The target was a histidine kinase from Methylobacteriaceae.

Target sequence, possibly a single domain of the protein: MSNVVPFLRRPAAPPVVVTDVVAVADDLFALLEQLELVSARAAAMGRPAREVERTVQNLLDAVTAVERALDCIGEGDEAGQAR

Starting nanobody (VHH) sequence: QVQLQESGGGLVQAGGSLRLSCAASGRTSSIYAVGWFRQAPGKEREFVATIIIKRGLTYYTDSVKGRFTISRDNAKNTVYLQMNSLKPDDTAVYYCAALLDSGGRIFDAEEYDYWGQGTQVTVSS

Predicted complex (target, then binder):
Amino acid sequence: MSNVVPFLRRPAAPPVVVTDVVAVADDLFALLEQLELVSARAAAMGRPAREVERTVQNLLDAVTAVERALDCIGEGDEAGQAR
Amino acid sequence: QVQLQESGGGLVQAGGSLRLSCAASGRTSSIYAVGWFRQAPGKEREFVATIIIKRGLTYYTDSVKGRFTISRDNAKNTVYLQMNSLKPDDTAVYYCAALLDSGGRIFDAEEYDYWGQGTQVTVSS
């Protein structure tokens, strides 16, 4: 049995504010790409048409929701200018 | 307001090809999806194909997969339906339709906001 547990003695993390915003935006874009790929696979999955259509439509609704989340990321900057 | 005009229909022998066009005018930047539907006499209007304009994603009903291709030319605000290997069962009036609401159901004709007048496709045996 190993009794060695590595401890993290790490240098200072990058600035949290920049990392948080960029990481969230990058993750949302990656999620969009995956949802589009899965929706294309679902369209070709060889199942009854109603099952395929309902599956694809739910995936497209998810794409829309992620797009709306991405739109929200810029609102703080615009709200500061508009009030 | 969006106006849609179909063209390219006609009479063709089985195994032939046609290319339908759907020209959009008006507030075309608000269009989320353009779909093709068809209606044969005595039948309900059925989904044929759709394209999500922004992302270029395409979907087809099973009976046309591999034979029909939907595409777009954003510069001309035109969506095309290339129909190859046509069969008598493809005989119908073909309609293009525009869906504005990105939360709308792309497979359901009743969700589409604007419709063209239709173009007749007749496939003889």

Nothing here was measured experimentally; all structures and effects on binding were predicted by computation.

## Candidate 1: R55G

The starting nanobody served as the first baseline, the design to beat. Its R55, in CDR2, formed salt bridges with target E36 and E67 and lay against target L32, E36 and V63. R55G removed that side chain.

The candidate ranked far worse and was dropped. It could not be placed reliably on the target, probably because glycine offered neither the positive charge nor the long nonpolar stem of arginine.

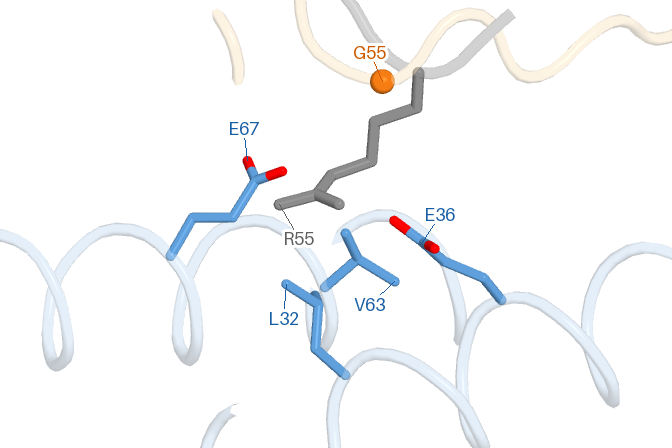
R55G beside target L32, E36, V63 and E67, with the old side chain in gray, the new in orange and target residues in blue. Only one of the repeated predictions is pictured each time, with dashes for its possible hydrogen bonds; a bond that most other predictions lack is treated as absent in the text.

## Candidate 2: R105I

In CDR3, binder R105 rested against target Q57. R105I replaced it with a branched, uncharged residue.

The predicted effect was neutral, and the baseline stood. Isoleucine still touched Q57, which suggested that this contact did not require a charge.

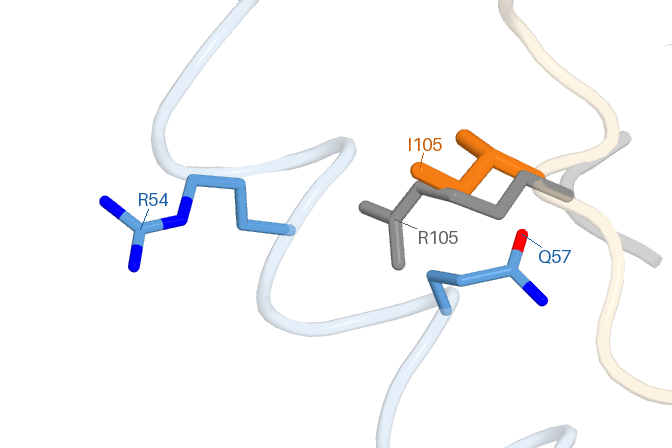
R105I with target R54 and Q57.

## Candidate 3: S29F

S29F put an aromatic ring in CDR1, where the binder's serine had no consistent contact with the target.

The ranking was about the same, so serine stayed. The phenylalanine did not engage the target either. Elsewhere, a hydrogen bond appeared between binder S102 and target R68, without evident benefit.

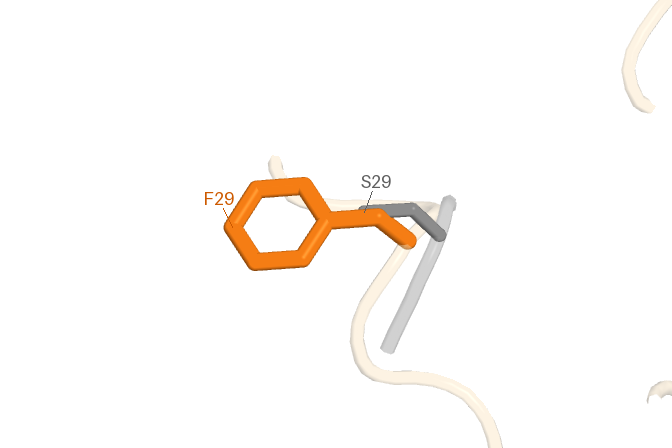
S29F, with no target residue near enough to draw.

## Candidate 4: G104W

Binder G104, in CDR3, made a hydrogen bond to target Q57 through its backbone. G104W exchanged the smallest residue for the largest.

This was computed to be strongly unfavorable and was discarded. No dependable model of the complex emerged. The indole may have lacked room, or the loop may have needed a backbone shape that glycine adopts most easily.

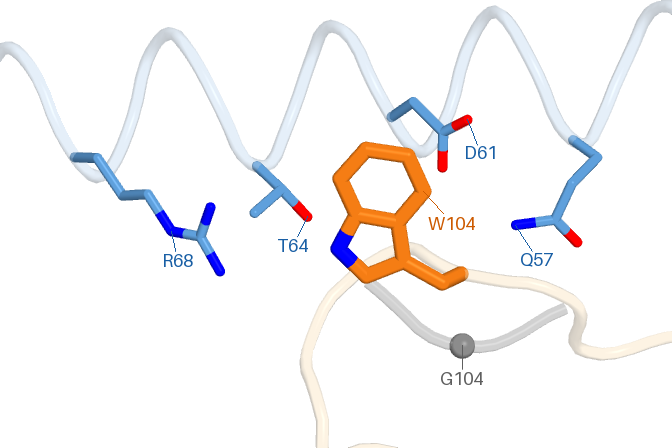
G104W with target Q57, D61, T64 and R68.

## Candidate 5: F107I

Binder F107, also in CDR3, sat against target E53 and V56. F107I kept the position hydrophobic while removing the ring.

It ranked far worse, and F107 was retained. With no trustworthy binding geometry, the cause could only be inferred: a shorter, branched side chain probably could not cover the helix surface as the flat ring had.

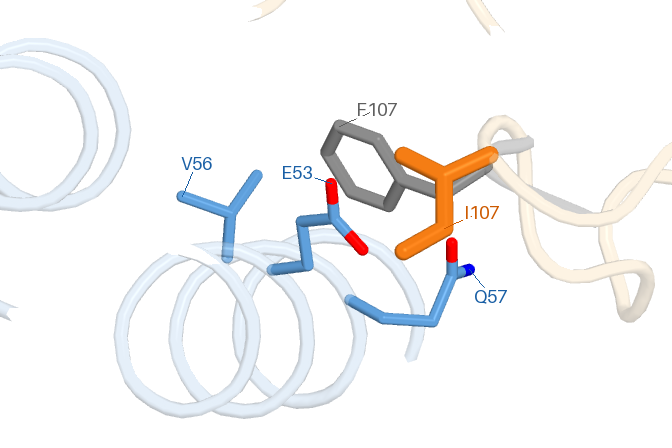
F107I superimposed on the baseline's pose, with target E53, V56 and Q57.

## Candidate 6: F107R

F107R placed a long, positive side chain where the binder's ring had met target E53 and V56.

The predicted effect was strongly negative, leaving the baseline unchanged, and the binder's placement was uncertain. Arginine could in principle have paired with E53, but that possibility apparently did not make up for the lost ring packing.

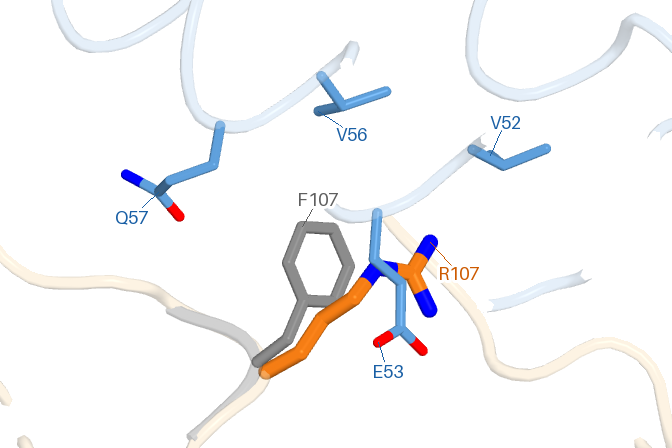
F107R overlaid on the baseline's pose, with target V52, E53, V56 and Q57.

## Candidate 7: F107P

F107P substituted proline for the same CDR3 phenylalanine, the partner of target E53 and V56.

This candidate also ranked far worse and was set aside. It gave no reliable complex. Proline may have distorted the loop, but the failure of three dissimilar replacements pointed more simply to a need for the aromatic ring.

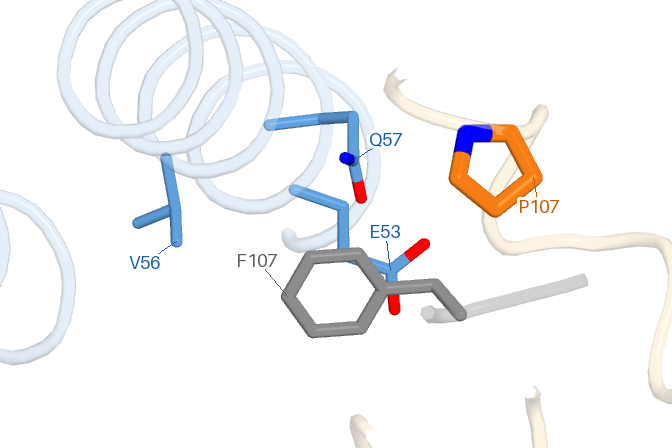
F107P placed on the baseline's pose, with target E53, V56 and Q57.

## Candidate 8: Y59W

Binder Y59, in CDR2, hydrogen-bonded to target S39 and nestled against target A43, V56 and L60. Y59W enlarged the ring system and removed the hydroxyl.

The change was computed to be unfavorable and was not kept. Tryptophan held on to V56 and L60 but lost both the A43 contact and the S39 bond. Its wider ring probably fitted this mostly nonpolar patch less well.

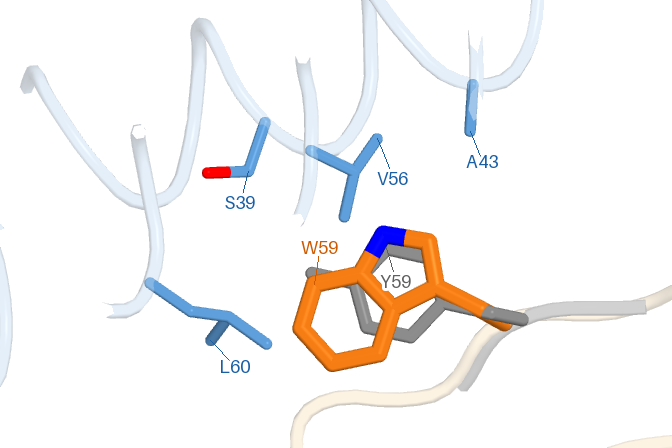
Y59W with target S39, A43, V56 and L60.

## Candidate 9: I106Y

In CDR3, binder I106 touched target L60, while its backbone hydrogen-bonded to target Q57. I106Y introduced a larger, aromatic side chain.

The result ranked far worse, so the baseline remained. No convincing bound arrangement was found. Extra bulk may have pushed the loop away from the helix and disturbed the bond to Q57.

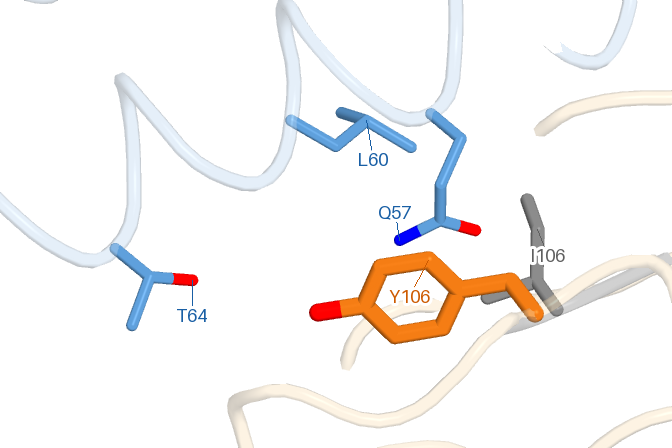
I106Y with target Q57, L60 and T64.

## Candidate 10: Y59F

Y59F removed only the hydroxyl from the binder tyrosine that bonded to target S39 and contacted target A43, V56 and L60.

The predicted effect was positive, and this candidate became the baseline. Phenylalanine gave up the hydrogen bond but preserved the packing, including the A43 contact that tryptophan had lost. A plain six-membered ring seemed to suit the patch, perhaps because the bond to S39 had not repaid the cost of taking the hydroxyl out of water.

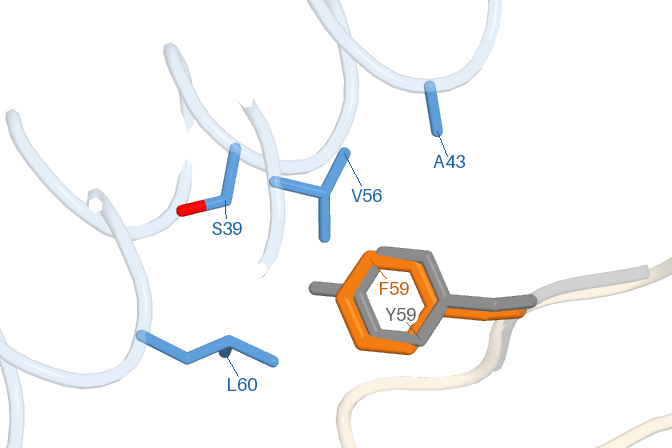
Y59F with target S39, A43, V56 and L60.

## Candidate 11: I106V

On the Y59F baseline, I106V trimmed one carbon from the binder residue that leaned on target L60 and bonded through its backbone to target Q57.

It ranked better and was carried forward with Y59F. Valine kept the backbone bond but no longer reached L60, so the contacts alone did not explain the gain. Together with the tyrosine result, it suggested that space here was limited.

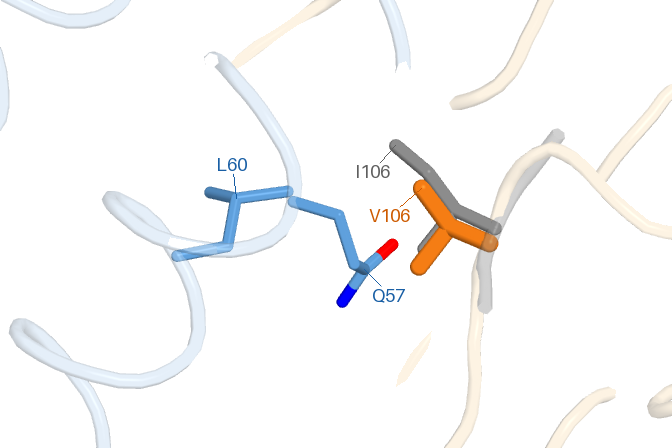
I106V with target Q57 and L60.

## Candidate 12: R55E

In the updated baseline, binder R55 lay along target E36 and formed salt bridges with target E36 and E67. R55E reversed its charge.

The reversal was computed to be highly unfavorable and was rejected. Glutamate touched target E36 and V63, but its negative charge sat close to both E36 and E67. Repulsion had most likely replaced attraction.

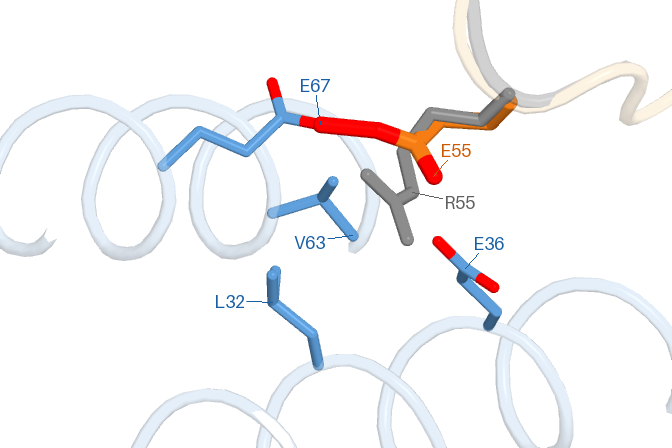
R55E with target L32, E36, V63 and E67.

## Candidate 13: A109E

A109E added a negative charge to the binder's CDR3, at an alanine with no persistent target contact.

The ranking hardly moved, and alanine was kept. The glutamate found no steady partner either, which probably explained why an acid was tolerated here.

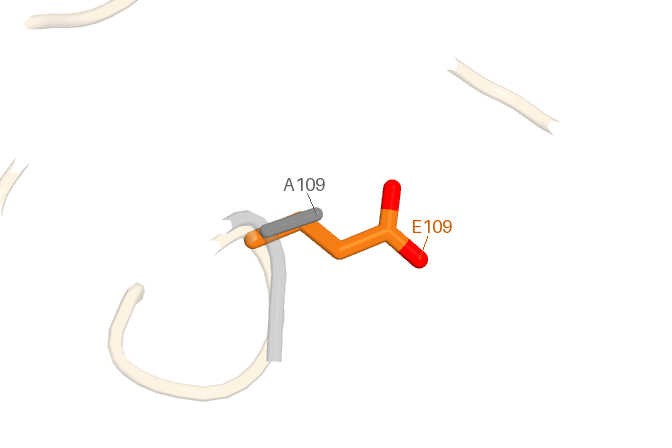
A109E, with no target residue close enough to show.

## Candidate 14: R55Y

R55Y put a neutral, polar ring in place of the binder arginine that paired with target E36 and E67.

The predicted effect was negative, and arginine stayed. Tyrosine contacted target E36, V63 and E67 and hydrogen-bonded to E67. Elsewhere, binder V106 gained contact with target L60, while binder S102 lost a bond to target R68 that the baseline had by then acquired. Tyrosine's contacts seemed to compensate only partly for the salt bridges, consistent with a milder setback than glycine or glutamate had caused.

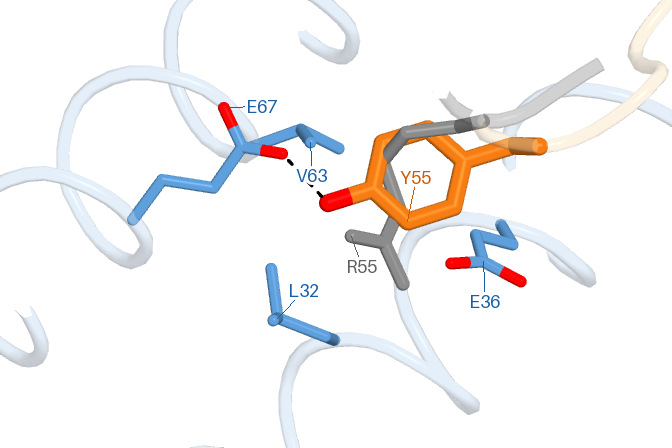
R55Y with target L32, E36, V63 and E67.

## Candidate 15: L57A

Binder L57, in CDR2, rested on target E36. L57A cut its side chain back to a methyl group.

The change was computed to be about neutral and was not adopted. Alanine made no lasting contact with the target, implying that leucine's contact had contributed little.

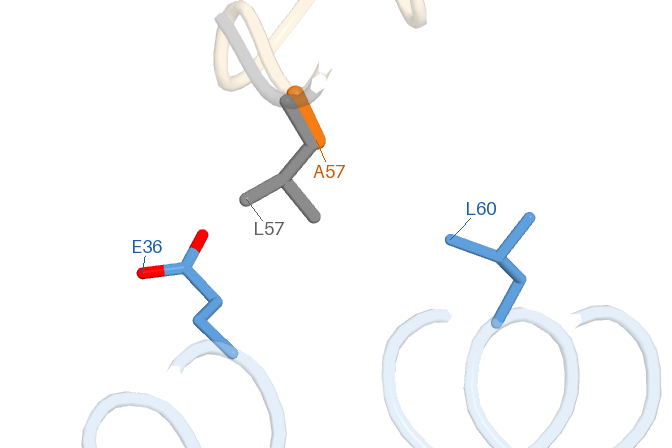
L57A with target E36 and L60.

## Candidate 16: L57M

L57M replaced the same binder leucine, next to target E36, with a longer, unbranched side chain.

This candidate ranked better, and L57M joined Y59F and I106V in the baseline. Methionine touched target L60 as well as E36, and binder V106 also came into contact with L60. Its flexibility probably allowed fuller coverage of that hydrophobic residue. A position where truncation had cost little thus still offered room for improvement.

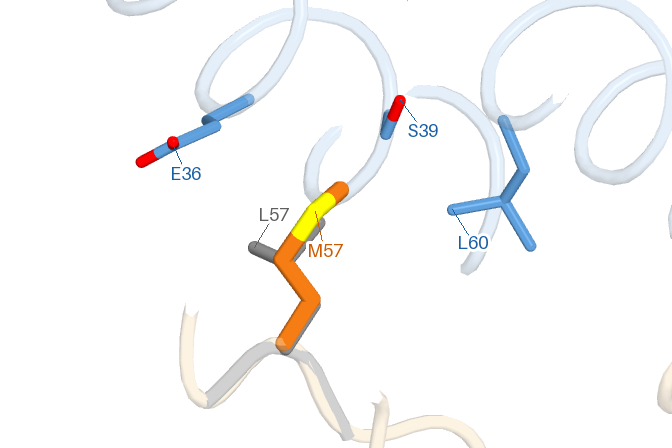
L57M with target E36, S39 and L60.

## Candidate 17: S102N

Binder S102, in CDR3, hydrogen-bonded to target R68. S102N exchanged its hydroxyl for a larger amide.

The predicted effect was negligible, so serine remained. Asparagine maintained the R68 bond, pressed against target T64 and added a backbone hydrogen bond to it. Why these extra contacts brought no gain was unclear, although the cost of burying polar groups may have offset them.

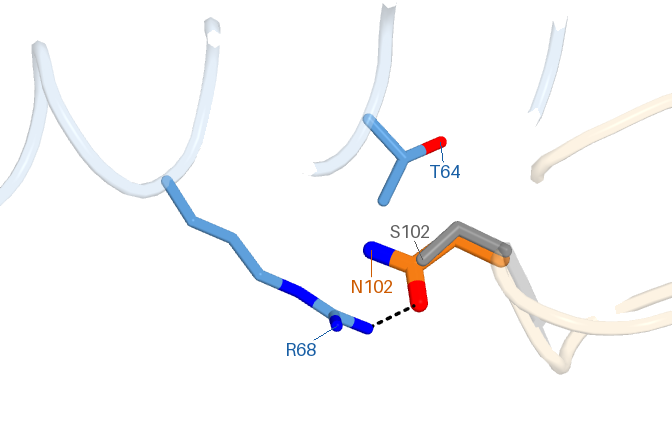
S102N with target T64 and R68.

## Candidate 18: D108E

D108E lengthened an acidic residue in the binder's CDR3 that had no regular contact with the target.

It ranked about level with the baseline and was not taken forward. The glutamate came near target E53, another negative charge. Any repulsion appeared small, perhaps because water screened the charges.

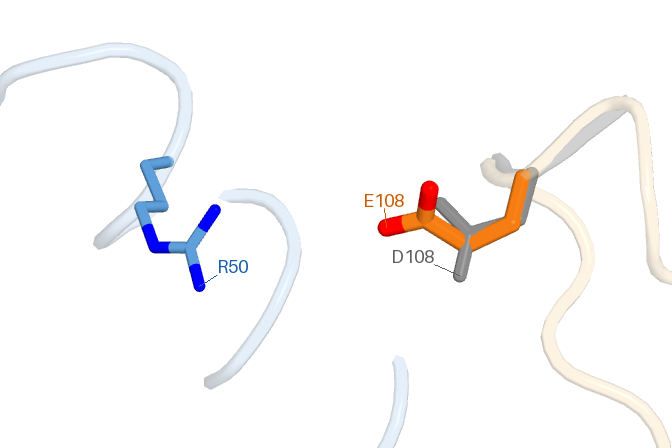
D108E with target R50.

## The final design

The best design carried L57M, Y59F and I106V. It ranked far better than the starting nanobody, and its interface was predicted with confidence.

Final sequence: QVQLQESGGGLVQAGGSLRLSCAASGRTSSIYAVGWFRQAPGKEREFVATIIIKRGMTFYTDSVKGRFTISRDNAKNTVYLQMNSLKPDDTAVYYCAALLDSGGRVFDAEEYDYWGQGTQVTVSS

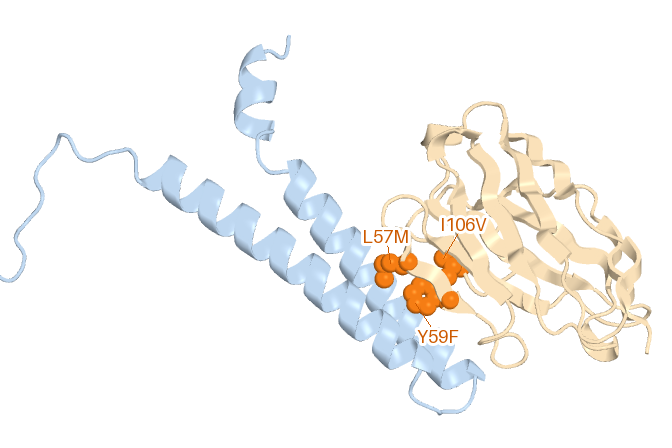
The whole final complex, with the target in pale blue, the binder in pale orange and the side chains changed by L57M, Y59F and I106V as orange spheres.

## What the predictions favored

The modelled interface rested mainly on CDR2 and CDR3, set against a helical surface of the target. In CDR2, the predictions favored a long, positive arginine at position 55 to pair with target E36 and E67. They preferred phenylalanine at 59, over target A43, V56 and L60, and flexible methionine at 57, which joined binder I52 and V106 around L60.

In CDR3, they favored glycine at 104 and compact valine at 106, both with backbone bonds to target Q57, and the phenylalanine ring at 107 against target E53 and V56. The changes tried at binder positions 29, 102, 105, 108 and 109 made little difference. Binder I52, K54 and framework K65 contacted target L60, E67 and the A43 backbone, respectively, but were never varied.

The predictions argued against removing or reversing the charge at binder position 55, enlarging the ring at 59, placing bulky aromatics at 104 or 106, and giving up the ring at 107.